# Mutating an antibody Fv against a Paenibacillus FeS cluster biogenesis protein

The target is an FeS cluster biogenesis domain-containing protein from Paenibacillus.

Target sequence: MNIQLTPLAKERLNTSLGVRPGYVKLFYDTEGCGCDGITVLLIINEPDSGDIKVEAGLIPLLINPQQEIYYEEFMRLDADPNYPSFKLSSNSMVYSTNVKIRDIR

Starting Fv, with heavy (HC) and light (LC) chains each numbered sequentially: VH: EVQLVESGGGLVQPGGSLRLSCAASGFTFSNIFMNWVRQAPGKGLEWVGQIKSKRRGGTTHYAESVKGRFTISRDDSKNSLYLQMNSLKTEDTAVYYCARPDTDSPGGLAYWGQGTTVTVSS VL: DIVMTQTPLSLSVTPGQPASISCKSSQSLKEFYGNWLLNWVLQKPGQSPQRLIYEASSRDSGVPDRFSGSGSGTDFTLKISRVEAEDVGVYYCMQYSDGYTFGQGTKLEIK

The two are predicted to dock like this:
Amino acid sequence: MNIQLTPLAKERLNTSLGVRPGYVKLFYDTEGCGCDGITVLLIINEPDSGDIKVEAGLIPLLINPQQEIYYEEFMRLDADPNYPSFKLSSNSMVYSTNVKIRDIR
Amino acid sequence: EVQLVESGGGLVQPGGSLRLSCAASGFTFSNIFMNWVRQAPGKGLEWVGQIKSKRRGGTTHYAESVKGRFTISRDDSKNSLYLQMNSLKTEDTAVYYCARPDTDSPGGLAYWGQGTTVTVSS
Amino acid sequence: DIVMTQTPLSLSVTPGQPASISCKSSQSLKEFYGNWLLNWVLQKPGQSPQRLIYEASSRDSGVPDRFSGSGSGTDFTLKISRVEAEDVGVYYCMQYSDGYTFGQGTKLEIK
């Protein structure tokens, strides 16, 4: 799985990571919502058991491999210039237009 | 544009039955847990019940005040939500709304229909 | 069930002045990554309810920044920094951490 980051998306992720050690995790949360699930970008201290690296340039990006089936091999993450949110898409469809970073370190 | 349009309200006697519909458009209906909320005349909002998506088992949950009398169903091929109301009581008189959450953040009730009025009176 | 209690039940506010509405739950609400599962909903006269705030403090698209939500655990507040004529209506808090329950509503009127 590969995630193309726009320049603004890289800048926003790096800003949210800051100087503290951490990882960005693309996570599909299926609990606590009134829907099938919600895509979030988590900032975590260390990988969860079984997490794998996603090709995302220099960003330390992780995914749970059991959740890879929800996405395509080539994905795009674009930052909203005016809000702390991201658009997650592929060439064929839009997965979410309001993915938020949630720092839980 | 998300749209929710309720219909099927009317006048019914106590002990009677009525079926409400909610026509949905502008989103992927099959992925959303759908809700009914009601508002008695001059009163506040009261959640009635929810039906989960088929992927999540299509299970239903109800407020205690309507359990055993009301049944929520959905038809994903018609983008429609239903409320079957049996053994109606005068306290069931209300405007009935269908409502749904967002898919980009935790739920709540993000979108509401315009409502349909049910009057239970002898 | 989680009971939601709003205060005050009625407000009469001079245009341009602030307003504050309190909402208390009978037990601590659940969080989603540090954000409490609480809506603020406005029902303008003759209209359907509309969501203003989700996750206790996040404004919906198109909601003016004079509206702000805050709180944690059992205590939540909606503030309007400068009330305008278009803000009249009934404000409800709603928890969505265990089922859905609404507060009684707070009617906001202009003096």
């Amino acid at each position: 799985m590969n995630i193309q980051l726009t320049p603004l998306a890289k800048e926003r992720l790096n800003t949210s990571l800051g100087v503290r050690p951490g990882y960005v995790k693309l996570f599909y949360d299926t609990e606590g919502c009134g829907c099938d699930g919600i895509t979030v970008l988590l900032i975590i201290n260390e990988p969860d058991s079984g997490d794998i690296k996603v090709e995302a340039g220099l960003i330390p990006l992780l995914i749970n491999p059991q959740q890879e089936i929800y996405y395509e091999e080539f994905m795009r993450l674009d930052a909203d210039p005016n809000y702390p949110s991201f658009k997650l898409s592929s060439n064929s469809m839009v997965y979410s237009t309001n993915v938020k970073i949630r720092d839980i370190r | 544009e998300v749209q929710l349009v309720e219909s099927g309200g009317g006048l019914v006697q106590p002990g009677g039955s009525l079926r409400l519909s909610c026509a949905a458009s502008g989103f992927t209906f099959s992925n959303i847990f759908m809700n009914w909320v009601r508002q008695a005349p001059g009163k506040g909002l009261e959640w009635v019940g929810q039906i989960k998506s088929k992927r999540r088992g299509g299970t239903t949950h109800y407020a205690e005040s309507v359990k055993g009398r009301f049944t929520i169903s959905r038809d994903d091929s018609k983008n429609s939500l239903y409320l079957q109301m049996n053994s109606l009581k005068t306290e069931d008189t209300a405007v009935y709304y269908c409502a749904r959450p967002d898919t980009d953040s935790p739920g709540g009730l993000a979108y509401w229909g315009q409502g349909t009025t049910v009057t239970v009176s002898s | 069930d989680i009971v939601m209690t709003q205060t005050p039940l009625s407000l009469s506010v001079t245009p341009g002045q602030p307003a504050s509405i309190s909402c208390k739950s009978s037990q601590s609400l659940k969080e989603f990554y540090g954000n409490w599962l609480l809506n603020w909903v406005l029902q303008k006269p003759g209209q359907s309810p509309q969501r203003l705030i989700y996750e206790a403090s996040s404004r919906d698209s198109g909601v003016p920044d004079r509206f702000s939500g805050s709180g944690s655990g059992t205590d939540f507040t909606l503030k309007i920094s400068r009330v305008e004529a278009e803000d009249v209506g009934v404000y409800y808090c709603m928890q969505y951490s265990d089922g859905y329950t609404f507060g009684q509503g707070t009617k906001l009127e202009i003096k």

All structures and binding outcomes here are computed; none is measured.

## HC S53K/T103F and LC E55W

HC S53K/T103F with LC E55W — predicted call: far worse than the starting design, our first template. HC S53 in CDR-H2 originally hydrogen bonds to target D36, LC E55 in CDR-L2 forms a salt bridge with target R102, and HC T103 in CDR-H3 grazes target C35, G37 and I38. The variant has no reliable pose. Tryptophan cannot supply the salt bridge, and the larger HC residues may crowd the target loop, but these effects cannot be separated.

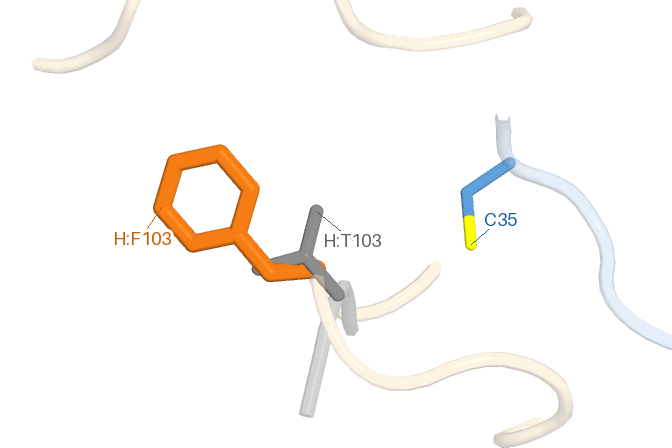
HC T103F overlaid on the template pose near target C35, with the old side chain gray, the new one orange and the target blue. Only one of the repeated predictions is pictured each time, with dashes for its possible hydrogen bonds; the text follows the consensus of the predictions, so the two can differ.

## HC S53Y/R56Y and LC F32A

For HC S53Y/R56Y with LC F32A, the predicted outcome against the template is a large loss. HC R56 in CDR-H2 lies against target T30 and D36 and hydrogen bonds to their backbone, while LC F32 in CDR-L1 rests on target D29, V40 and R102. The variant cannot be placed with confidence. Changing both, along with the serine that holds target D36, probably disturbs too much at once.

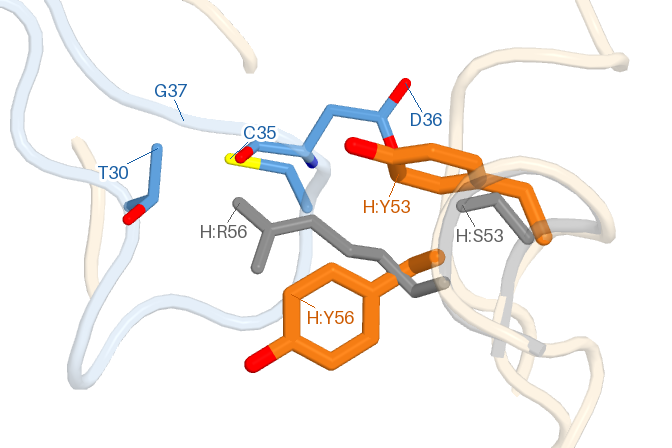
HC R56Y and S53Y overlaid on the template pose, with target T30, C35, D36 and G37.

## HC I32L/S105I and LC F32M

Modelling HC I32L/S105I with LC F32M suggests much poorer binding. Both HC positions are peripheral in the template: I32 in CDR-H1 brushes target G34, and S105 in CDR-H3 brushes target I38 and R102. LC F32M trades a packed ring for a flexible chain. No dependable pose emerges, and the old contacts do not explain so large a drop.

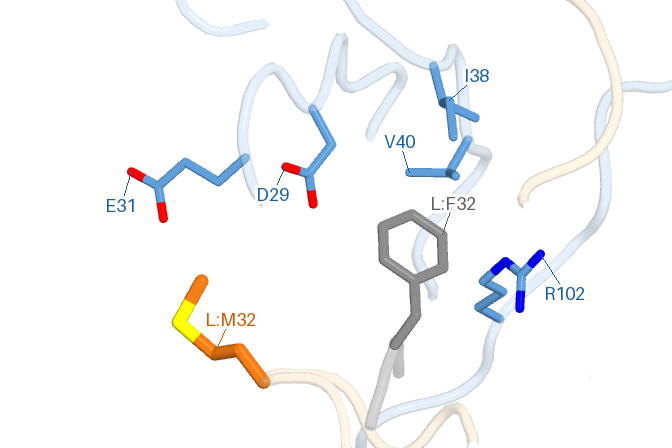
LC F32M overlaid on the template pose, with target D29, E31, I38, V40 and R102.

## HC F33D/G107T and LC N35Y

HC F33D/G107T with LC N35Y — predicted call: far worse. HC F33 in CDR-H1 covers target G34 and C35 and shares a backbone hydrogen bond with that glycine. HC G107 has no stable target contact, and LC N35 only skims target R102. The new geometry is uncertain, but aspartate is a reasonable suspect, since it replaces a flat nonpolar face with a negative charge near target D36.

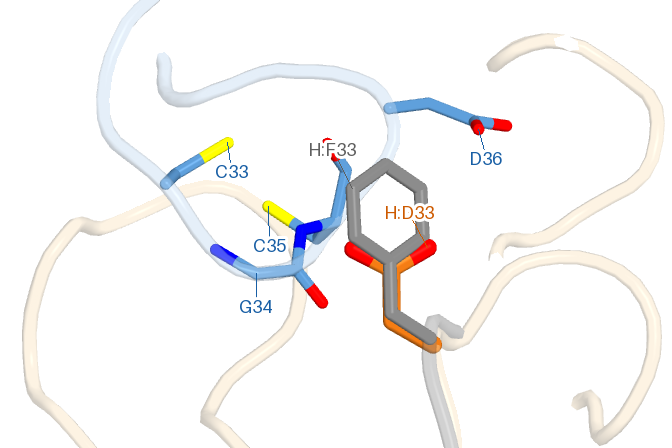
HC F33D overlaid on the template pose, with target C33, G34, C35 and D36.

## HC I32T and LC Y33W/L37H

The computed outcome for HC I32T with LC Y33W/L37H, relative to the template, is a large loss. LC Y33 in CDR-L1 hydrogen bonds to target D29 and also lies across target V40, L42, R102 and I104. Tryptophan lacks the hydroxyl and may fit this patch poorly. However, the variant has no trustworthy pose, and HC I32T or the change at LC L37, a framework residue grazing target G32, could matter too.

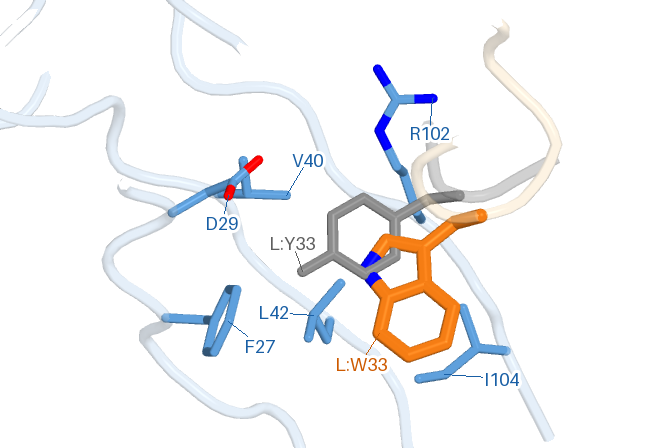
LC Y33W with target F27, D29, V40, L42, R102 and I104.

## LC F32L

Scoring LC F32L alone predicts poorer binding. The phenylalanine sits against target D29, V40 and R102, whereas the leucine variant finds no convincing pose. Leucine plausibly gives up some of the ring's packing while offering the charged neighbours nothing in return.

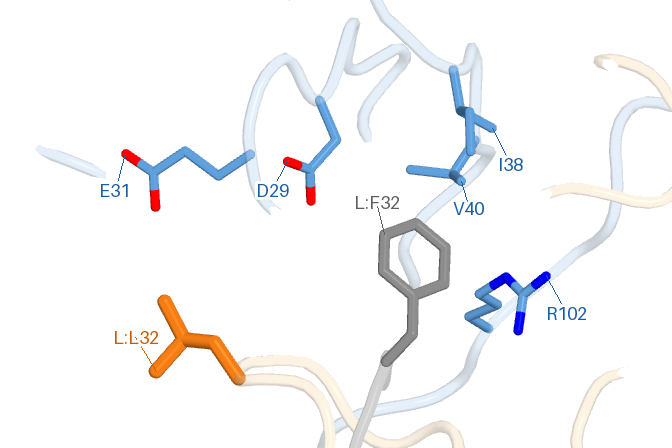
LC F32L overlaid on the template pose, with target D29, E31, I38, V40 and R102.

## HC R56A

HC R56A — predicted call: worse. Alanine can reproduce neither the arginine's reach to target T30 and D36 nor its hydrogen bonds to their backbone. The new pose is unresolved, but this single mutation suggests that a long, positive hydrogen bond donor suits the acidic loop.

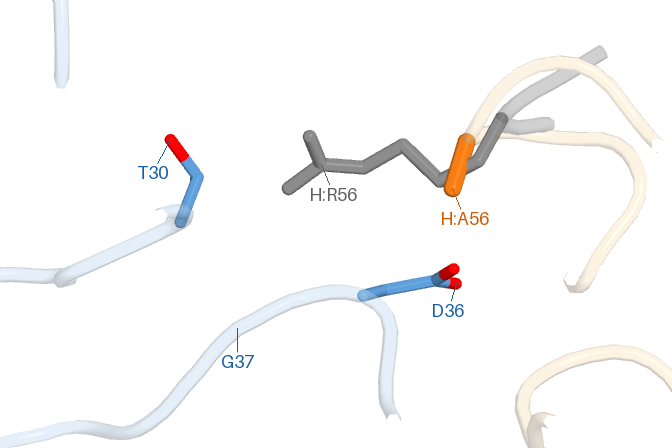
HC R56A overlaid on the template pose, with target T30, D36 and G37.

## HC N31K/T103G/S105T

For HC N31K/T103G/S105T, the predicted outcome against the template is a gain. HC K31 in CDR-H1 keeps the backbone hydrogen bond to target D36 and now also leans against that residue, where a positive charge should be welcome. HC T105 gains a hydrogen bond to target R102, while HC G103 remains marginal. Elsewhere, HC D104 loses its hydrogen bond to target S96, and HC P106 its packing against target I38. No one mutation can take the credit, and all three enter the template.

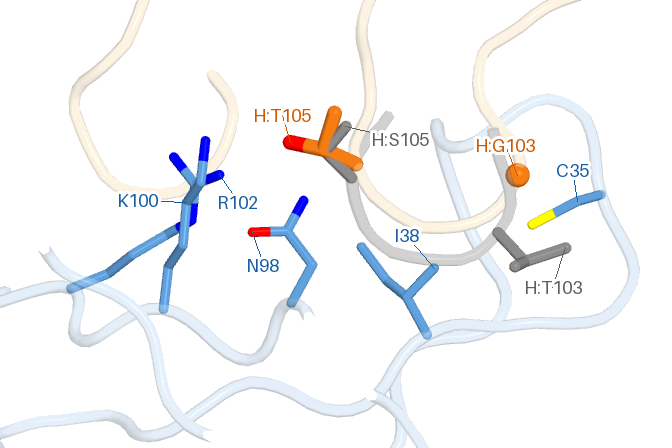
HC S105T and T103G with target C35, I38, N98, K100 and R102.

## LC F32K

Modelling LC F32K suggests better binding than the updated template. The ring's packing against target D29, I38, V40 and R102 gives way to salt bridges with target D29 and E31, and HC P106 settles back onto target I38. Since leucine fares worse than phenylalanine here, the benefit likely comes from matching the acidic pair rather than simply removing the ring. LC K32 is carried forward.

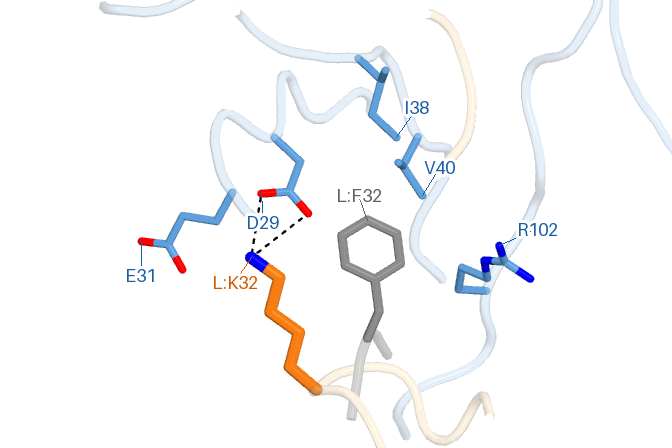
LC F32K with target D29, E31, I38, V40 and R102.

## HC K31R/D104L and LC Y54D

HC K31R/D104L with LC Y54D — predicted call: worse. The Fv adopts a different pose. HC R31 leaves target D36 to hydrogen bond with target Y95 and the backbone of target I69 and Y70. HC position 104, previously in light contact, now nestles among target Y28, Y70, Y71 and Y95. LC Y54D removes a CDR-L2 hydrogen bond to target K100. The leucine may favor this aromatic patch, but the new contacts apparently do not repay those lost.

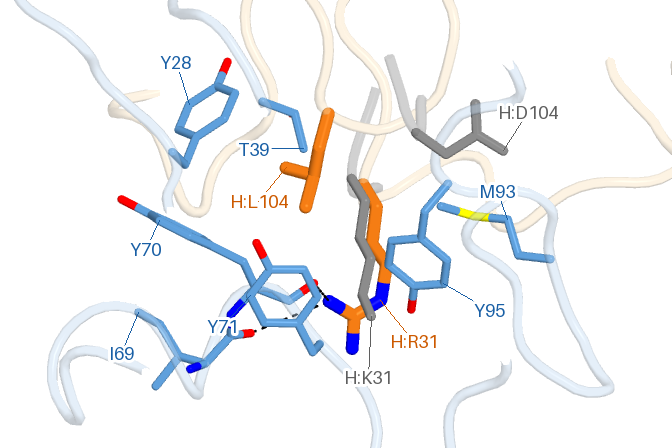
HC D104L and K31R, with the template overlaid on the new pose, near target Y28, I69, Y70, Y71 and Y95.

## HC S30N/P106S and LC E55L

Compared with the template, HC S30N/P106S with LC E55L is a large predicted loss. The pose shifts, and LC L55 cannot keep the salt bridge to target R102. HC S106 merely brushes target G32 and C33, where proline rested on target I38, and HC N30 loses the serine's faint contact with target D36. Losing a charge pair and a nonpolar contact together probably explains much of the drop.

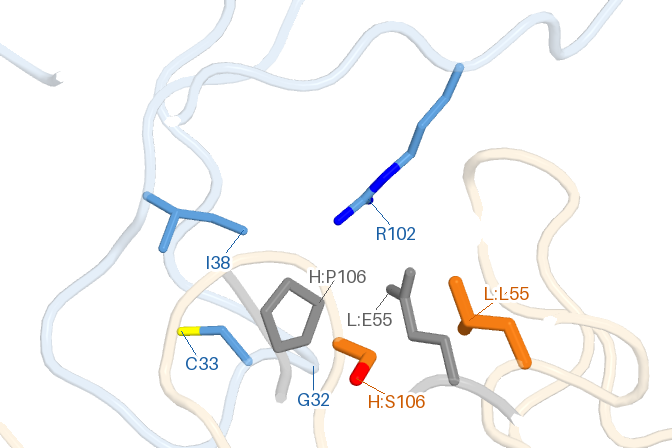
HC P106S and LC E55L with target G32, C33, I38 and R102.

## HC F33Y/T105S and LC E55L

Scoring HC F33Y/T105S with LC E55L predicts much poorer binding. HC Y33 keeps the phenylalanine's contacts and adds a hydrogen bond to the target C35 backbone. HC position 105 makes only light contact with either residue. Target R102, however, loses both its salt bridge to LC E55 and its packing with LC Y33, and HC P106 comes off target I38.

New contacts of HC P101 with target C33 and LC Y33 with target F27 do not compensate. LC E55L now features in two large losses, which implicates it without isolating it.

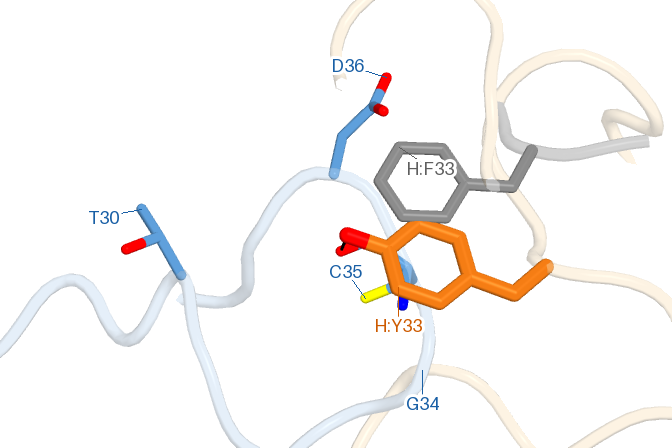
HC F33Y with target T30, G34, C35 and D36.

## HC I32M/P106Y and LC N35Q

HC I32M/P106Y with LC N35Q — predicted call: better. Where proline covered only target I38, HC Y106 spans target D29, G32, I38, V40 and R102. It also hydrogen bonds to target D29, which LC Y33 releases. A ring with a polar tip seems well suited to this mixed surface.

HC D104 regains its hydrogen bond to target S96, and LC K32 adds one to the target E31 backbone. HC M32 and LC Q35 stay peripheral. The tyrosine is the most visible change, but it is not tested alone, and all three mutations join the template.

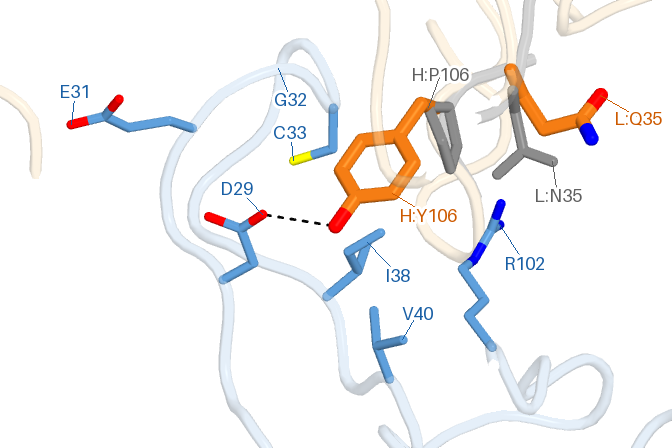
HC P106Y and LC N35Q with target D29, E31, G32, C33, I38, V40 and R102.

## HC K31D/Y106N and LC Y33F

The expected outcome for HC K31D/Y106N with LC Y33F, against the new template, is a loss. HC D31 retains the backbone hydrogen bond but puts a like charge beside target D36. HC N106 exchanges the tyrosine's broad coverage for a hydrogen bond to the target C33 backbone, and HC R56 slips off target T30.

LC F33 keeps the tyrosine's packing and extends it to target F27, D29 and V40, while LC Q35 closes on target R102. Those additions presumably cannot offset the repulsion and the missing HC ring.

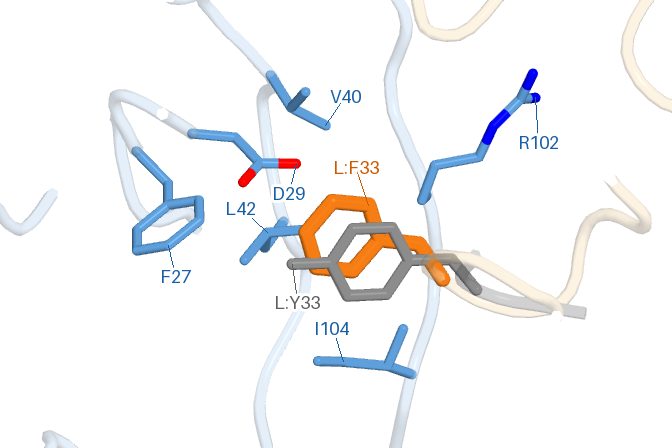
LC Y33F with target F27, D29, V40, L42, R102 and I104.

## HC F33Y

Modelling HC F33Y alone suggests essentially unchanged binding, so the template keeps phenylalanine. Either ring covers target G34 and C35, and tyrosine's extra hydrogen bond to the target C35 backbone brings no clear benefit, perhaps because the hydroxyl must shed water to make it. The earlier loss involving HC F33Y therefore more likely stems from the accompanying mutations.

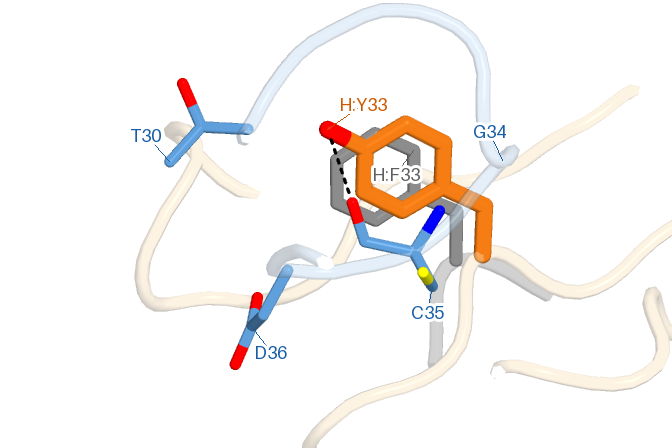
HC F33Y beside target T30, G34, C35 and D36.

## What this target wants from a binder

The best design carries HC N31K/I32M/T103G/S105T/P106Y and LC F32K/N35Q. It has a confidently modelled interface and is predicted to bind far better than the start.

Final sequence: VH: EVQLVESGGGLVQPGGSLRLSCAASGFTFSKMFMNWVRQAPGKGLEWVGQIKSKRRGGTTHYAESVKGRFTISRDDSKNSLYLQMNSLKTEDTAVYYCARPDGDTYGGLAYWGQGTTVTVSS VL: DIVMTQTPLSLSVTPGQPASISCKSSQSLKEKYGQWLLNWVLQKPGQSPQRLIYEASSRDSGVPDRFSGSGSGTDFTLKISRVEAEDVGVYYCMQYSDGYTFGQGTKLEIK

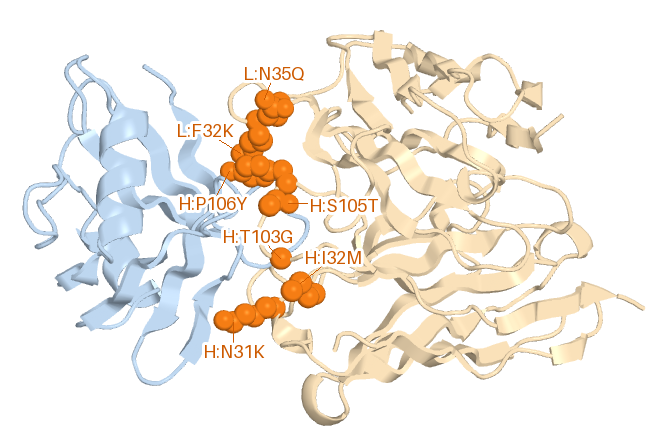
The final complex, with the target pale blue, the binder pale orange and side chains that differ from the start as orange spheres.

Around the target loop from T30 to D36, the predictions favor positive residues and hydrogen bond donors: HC K31, S53, R55 and R56 all meet target D36. An aromatic at HC 33, either phenylalanine or tyrosine, covers target G34 and C35, with HC P101 alongside.

At target D29 and E31, they favor lysine at LC 32 over phenylalanine or leucine. On the neighbouring strands, the best design lays HC Y106 across target I38 and V40, and LC Y33 across target L42 and I104. Both rings contact target R102, which pairs with the acidic LC E55. HC D104 and T105 add contacts with target S96, N98 and K100.

The predictions argue most directly against alanine at HC 56 and leucine at LC 32. Combined mutations also caution against bulky residues at HC 53, acids at HC 31 or 33, small polar residues at HC 106, and losing the negative charge at LC 55.